# Substitutions in a minibinder against a YlbF family regulator

A tyrosine stood out on the helical face of the target, a YlbF family regulator from Eubacteriales, because it offered both a ring to pack against and a hydroxyl for hydrogen bonding. Variants of an 83-residue minibinder were compared at this site. Every structure and outcome came from a computational prediction, and nothing was measured in the laboratory.

Target sequence: MAIYETATKLANEIKSSKEYTQFKKYMQEVKKDPECEKLLTEYKLNQVKIQNFMVNDQKEQKRNSVKFESLKKKVFNNKKLSRYLNSEQQFTSMMAHINQILSQAVENDYK

Starting binder sequence: SNYFLVDRLLKELGENGKDPEFLRSAAREIRQAADKGEDADALRKIADLFDRIADAAERGDQDEKDRLLLELVKEMVKFKRKQ

Backbone model:
């Protein structure tokens, strides 16, 4: 059916895009570097801690915030990680824009 | 690929990890991906963790929720690394 053929064509164009190909390239460079993987893992773990954990006192909350900010600086000062994270943001922004186009085409038909 | 699914959910976990409805929806979405066959065991493990976190949250067990959240993040990052 034509609609599914068009959807497949869009998927192929996404995979051929500069945003996707750069993201995949920089992702592979991070995968090959255990220090980058370790740092990224610690960053994500501490981000989740700050956003989701019950914290009993203000001193512990402050320590968690300081540790997270330190990890954030290390991540964004690392060239491989900063390129990866920037390319990921560019790709996810492109996908968000595509999804918005699709949603707007059918949304609000109830008025 | 399942990398993007897991990555998106990991990012959304930071803002939505307290919401049992998000956790249940994430589990369903990951199980649907696991049913396609690729990475099925790893994805089902991640989906089970999402549901277990939702269970702990609904019964008010914050210590177990926090423990399971750390385990979930480790498994999701490990999954992304292997892709």
């Amino acid at each position: 059916m034509a609609i599914y053929e068009t959807a497949t064509k869009l998927a192929n164009e996404i995979k051929s895009s500069k945003e996707y190909t750069q993201f995949k390239k920089y992702m592979q460079e991070v995968k090959k570097d255990p220090e980058c993987e370790k740092l990224l893992t610690e960053y994500k773990l501490n981000q989740v801690k700050i956003q989701n954990f019950m914290v009993n006192d203000q001193k512990e909350q402050k320590r968690n915030s300081v540790k997270f900010e330190s990890l954030k600086k290390k991540v964004f000062n690392n060239k491989k990680l900063s390129r990866y994270l920037n390319s990921e943001q560019q790709f996810t922004s492109m996908m968000a824009h595509i999804n918005q186009i699709l949603s707007q085409a059918v949304e609000n038909d109830y008025k | 690929s399942n990398y993007f699914l897991v990555d998106r959910l990991l990012k959304e976990l930071g803002e939505n990890g307290k919401d049992p409805e998000f956790l249940r929806s994430a589990a369903r979405e990951i199980r649907q991906a696991a049913d396609k066959g690729e990475d099925a065991d790893a994805l089902r493990k991640i989906a089970d963790l999402f549901d277990r976190i939702a269970d702990a949250a609904e019964r008010g067990d914050q210590d177990e929720k926090d423990r399971l959240l750390l385990e979930l993040v480790k498994e999701m990052v490990k999954f992304k690394r292997k892709q």

On the binder's first helix, Y3 hydrogen-bonded to that tyrosine, target Y84, and joined binder F4 against a hydrophobic patch. The binder's fourth helix ran along the target from E37 to M54. Each round was compared with the working design, the best variant up to that point, and all substitutions were in the binder.

## Round 1: Y3M and F4D

Besides bonding to target Y84, binder Y3 rested on target F23 and M27, while F4 met target Y20, F23 and F91. The double substitution was strongly disfavored by the calculation and was dropped. No reliable complex emerged. Placing aspartate among aromatic rings was probably costly, although the loss of the tyrosine may also have mattered.

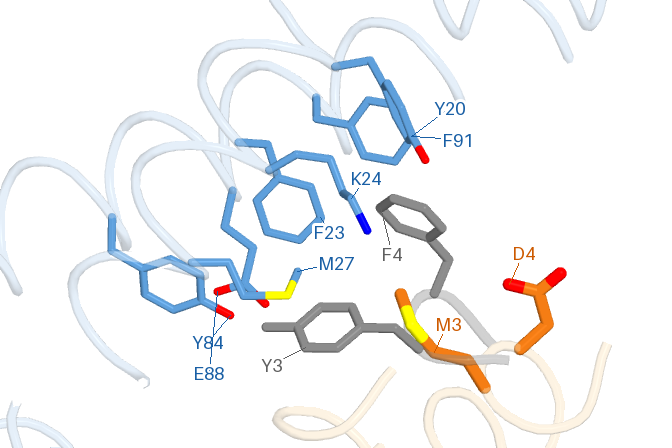
Y3M and F4D near target F23, M27, Y84 and F91, with old side chains gray, new ones orange and target residues blue. Only one of the repeated predictions is pictured each time, with dashes for its possible hydrogen bonds; a bond that most other predictions lack is treated as absent in the text.

## Round 2: Y3F and K18R

Y3F removed the hydroxyl that bonded to target Y84, and K18R replaced a loop lysine lying against target N52. The variant performed about the same in silico and was not kept. F3 retained only target F23, while R18 touched target N52 and hydrogen-bonded to the backbone of Q51. Binder K11 gained a bond to target T92, so gains may have offset losses.

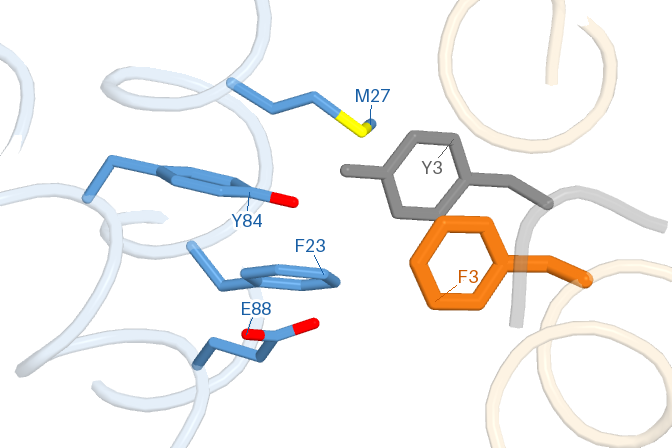
Y3F beside target F23, M27, Y84 and E88.

## Round 3: D66A and K82G

On the fourth helix, D66 leaned on target F53, and K82 grazed target K31. This pair underperformed in silico and was set aside. The binder could not be placed with confidence. Alanine offers less surface and glycine can loosen a helix, but neither effect was isolated.

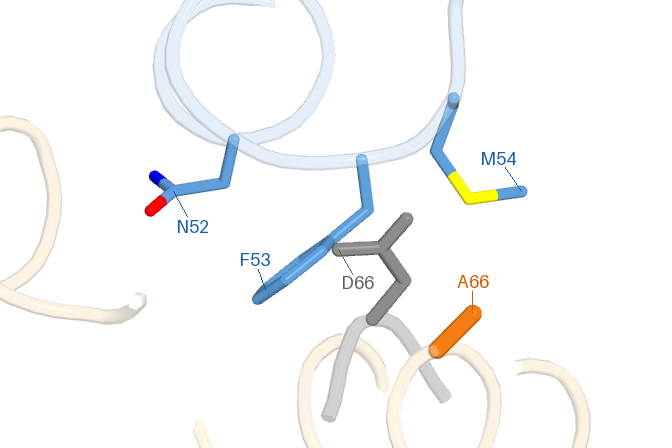
D66A beside target N52, F53 and M54.

## Round 4: K18F

The loop lysine against target N52 became phenylalanine. The calculation disfavored the change, and the working design stood. Without a dependable pose, there were no contacts to explain why.

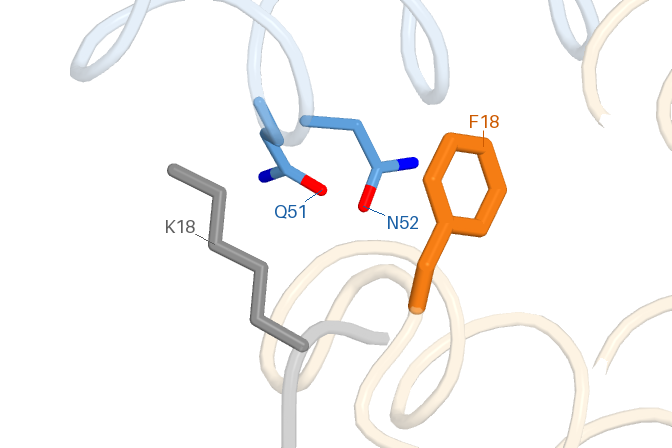
K18F near target Q51 and N52.

## Round 5: D66L and L70I

Binder D66 touched target F53, and L70 spanned target L45, K49 and F53. The computed result was essentially unchanged, and neither substitution was retained. L66 still met target F53, whereas I70 reached only L45. Binder L13 and K65 picked up target V48 and F53, respectively, as binder K74 lost target L45, suggesting that packing was merely redistributed.

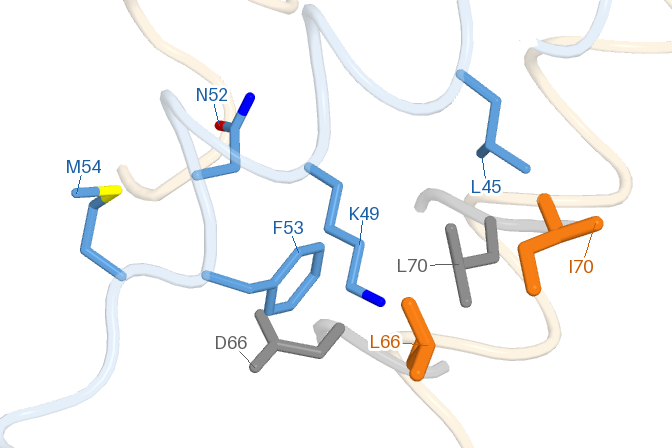
D66L and L70I with target L45, K49 and F53.

## Round 6: K80Y

K80, late in the fourth helix, made only glancing contact with target Y84 and E88. Tyrosine underperformed in silico and was discarded. The predicted arrangement was uncertain, but a ring may have fitted poorly, or the positive charge near target E88 may have been useful.

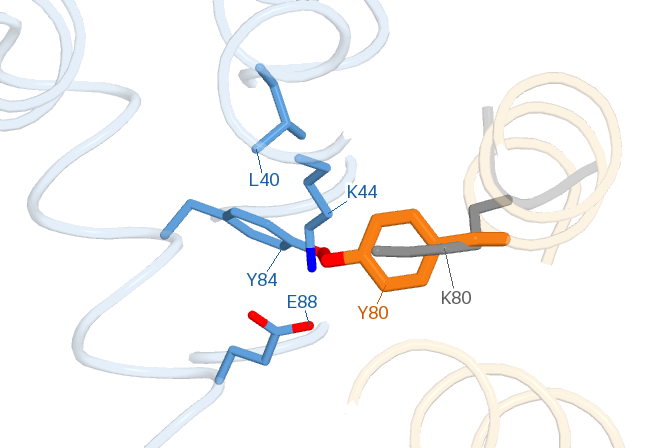
K80Y among target L40, K44, Y84 and E88.

## Round 7: R81H

The next binder residue, R81, lay against target E37. Histidine came out about level in the calculation, so arginine stayed. H81 hydrogen-bonded to target E37 and touched target K31, also bonding to it through the backbone, while binder K11 bonded to target T92. Additional polar contacts did not guarantee a better prediction.

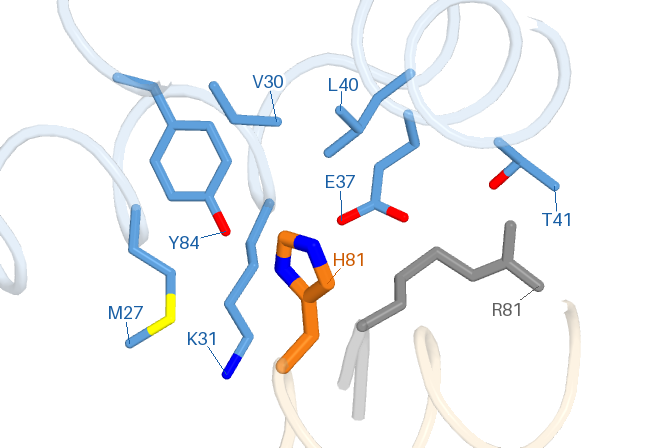
R81H near target K31, E37 and Y84.

## Round 8: L69I

L69 on the fourth helix contacted target N52 and F53. Its isomer made no appreciable difference in silico and was not adopted. I69 kept target F53 and lost N52, which suggested that the latter contact contributed little.

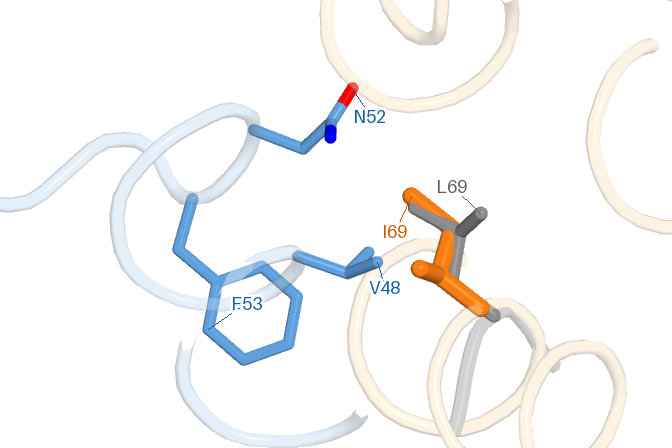
L69I beside target V48, N52 and F53.

## Round 9: V77Q

Farther along that helix, V77 sat against target T41. The calculation was indifferent to glutamine, and valine remained. Q77 reached target T41 and K44, so the position apparently had room for a flexible polar side chain.

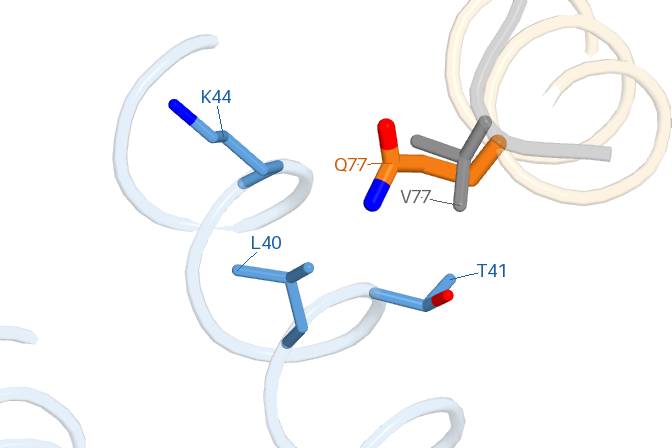
V77Q with target L40, T41 and K44.

## Round 10: G17E

The loop residue G17 only brushed target N52. Glutamate underperformed by a wide margin in silico and was rejected. No trustworthy pose was obtained. Glycine permits backbone angles that strain other residues, and the loop may have needed that freedom.

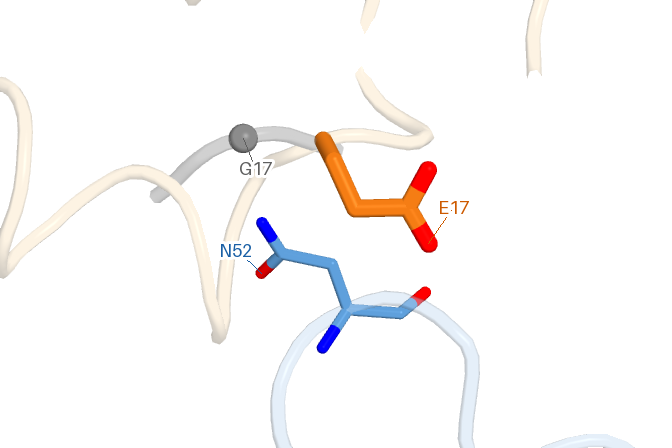
G17E near target N52.

## Round 11: K82N

At the end of the fourth helix, K82 lay just within reach of target K31. Asparagine was strongly favored by the calculation and entered the working design. N82 also made only marginal contact with target K31, so direct contacts did not explain the gain. Relief of repulsion between the lysines was possible, although removing that charge with glycine, alongside D66A, had not helped.

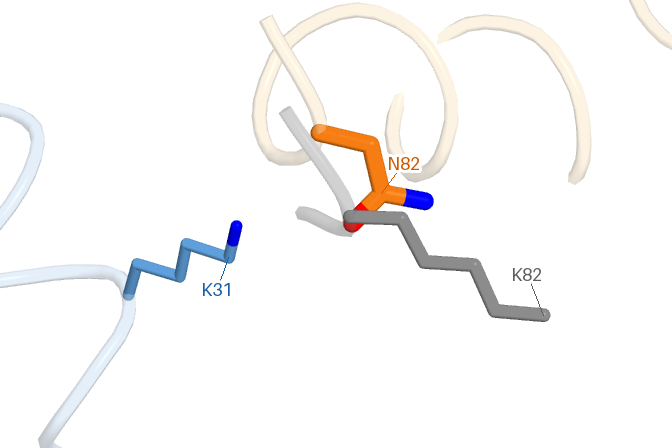
K82N beside target K31.

## Round 12: K18F and L70A

In the new working design, K18 rested on target N52, and L70 on target L45 and F53. The pair outperformed that design in silico, and both were carried forward. F18 packed against target F53 and M54, while A70 scarcely reached L45. Binder L13 traded a backbone bond with target N52 for contact with F53, binder L69 gained target L45, and binder K80 approached the like-charged target K44.

K18F alone had been disfavored in round 4, so context evidently mattered. Shrinking L70 may have opened target F53 to the ring, but N82 was now present too, and L70A was never tested alone.

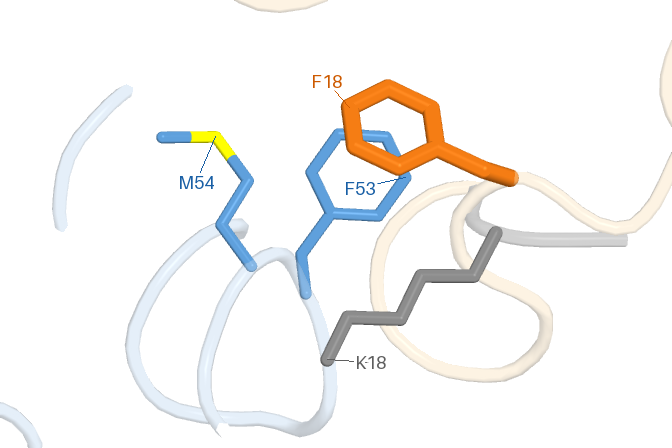
K18F with target F53 and M54, the old binder laid onto the new pose.

## Round 13: Y3E and F18L

Y3 now touched target F23, M27 and E88 and hydrogen-bonded to Y84 and E88, while F18 covered target F53 and M54. Replacing both rings was disfavored by the calculation, so both stayed. The binder shifted, with E3 touching target M27 and forming a salt bridge to K31, and L18 meeting target N52. Binder F4 and D7 gained contacts while L13, K74 and V77 lost some. The new arrangement apparently failed to compensate for the lost aromatic packing.

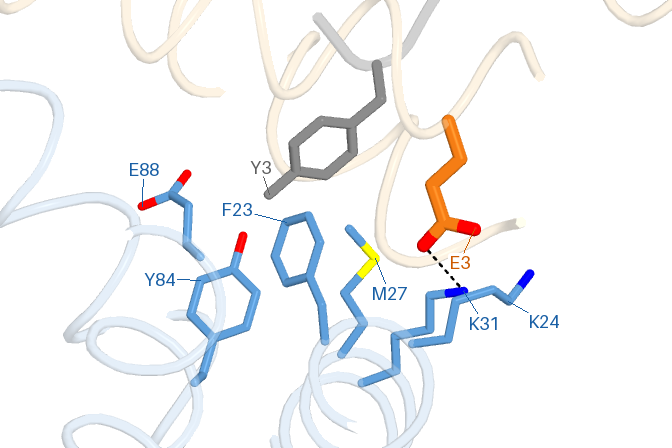
Y3E among target F23, M27, K31, Y84 and E88.

## Round 14: F18I and V77Y

F18 lay on target F53 and M54, and V77 nestled among target L40, T41 and K44. The variant underperformed severely in silico and was abandoned. It yielded no credible complex. Tyrosine may have been too bulky where glutamine had fitted, or isoleucine a poor replacement for the loop's ring.

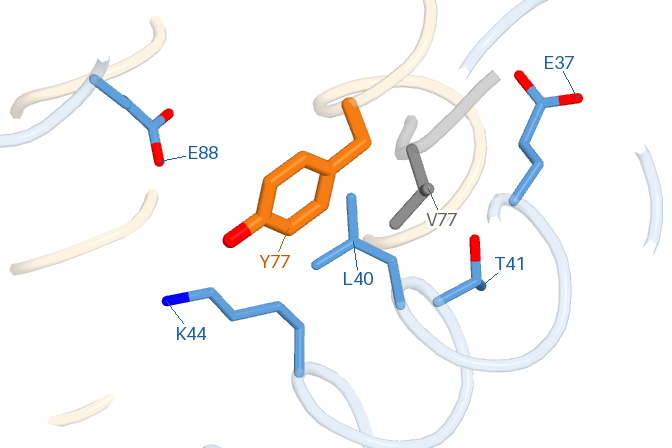
V77Y near target L40, T41 and K44.

## Round 15: Y3D

This time Y3 alone was replaced, at its site among target F23, M27, Y84 and E88. The calculation heavily disfavored aspartate, and tyrosine was retained. The pose was unresolved, but a short carboxylate would plausibly leave the hydrophobic patch uncovered and repel target E88.

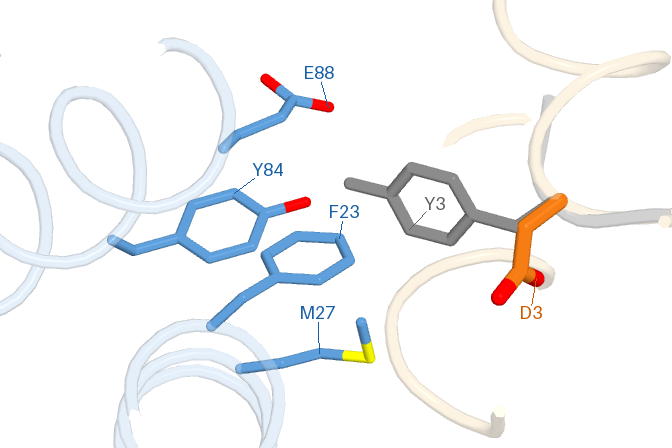
Y3D laid onto the earlier design's pose, with target F23, M27, Y84 and E88.

## Round 16: R81L

R81 by now contacted target V30, K31, E37 and Y84, with a salt bridge to E37 and a hydrogen bond to Y84. Leucine outperformed it in silico and joined the working design. L81 settled against target V30, E37, L40 and Y84, although binder L13, F18 and V77 lost target F53, M54 and T41, respectively. This largely nonpolar pocket probably suited leucine better than a charged group that is costly to strip of water.

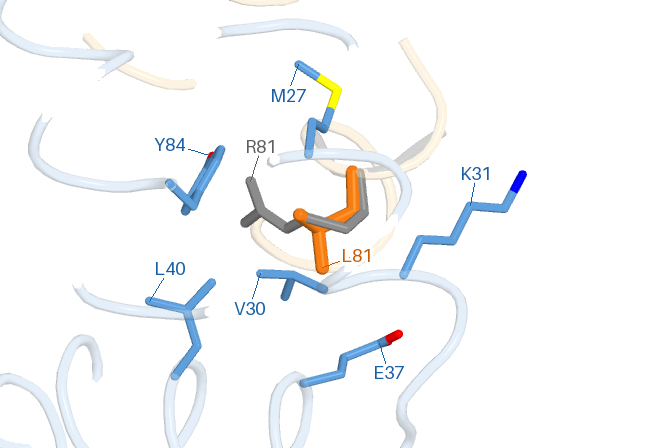
R81L among target V30, E37, L40 and Y84.

## Round 17: K74S

K74, midway along the fourth helix, leaned on target T41. Serine left the computed outcome about even and was not taken up. S74 hardly reached target T41, implying that this contact was dispensable.

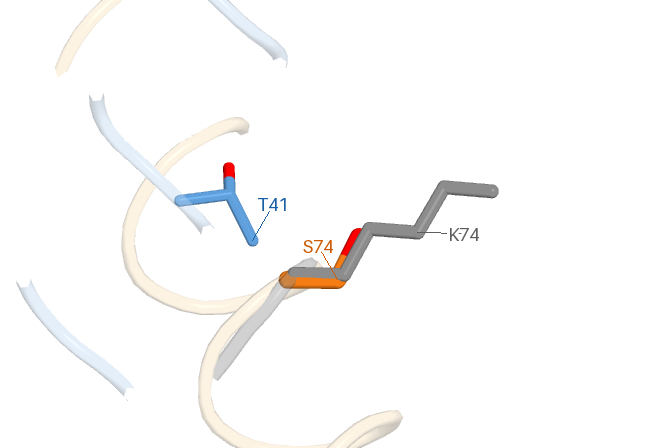
K74S beside target T41.

## The design with K18F, L70A, R81L and K82N

The best design was that of round 16, which far outperformed the start in silico and had a confidently predicted interface.

Final binder sequence: SNYFLVDRLLKELGENGFDPEFLRSAAREIRQAADKGEDADALRKIADLFDRIADAAERGDQDEKDRLLAELVKEMVKFKLNQ

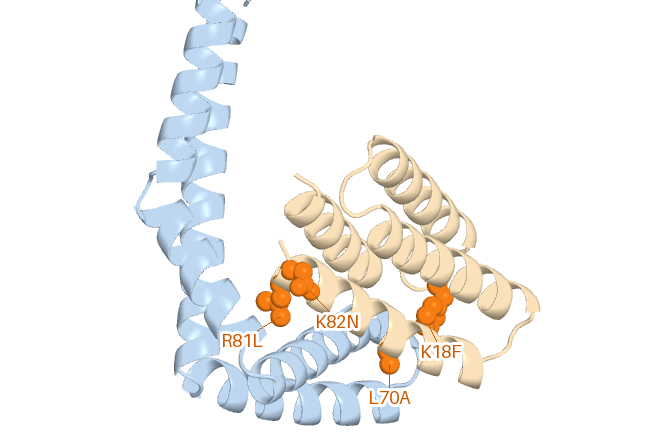
The final complex, with the target pale blue, the binder pale orange and side chains that differ from the start as orange spheres.

## What the predictions favored

The predictions favored aromatic residues at both ends of the site. Binder Y3 and F4 covered target F23, M27 and F91, with Y3 bonding to target Y84 and E88, although phenylalanine at position 3 was tolerated alongside K18R. At the other end, binder F18 met target F53, an arrangement favored only in designs that also carried A70 and N82.

Between them, aliphatic binder residues L10, L13, L69, V73 and V77 lined target L40, K44, L45 and V48. Near the binder's C terminus, the calculation preferred leucine at 81 and asparagine at 82. In the final model, N82 hydrogen-bonded to target K31, and binder K80 formed a salt bridge with target E88.

The predictions argued against aspartate at binder position 3, glutamate in place of G17 and tyrosine at 80. F4D and V77Y also looked best avoided, although each was disfavored only as part of a pair.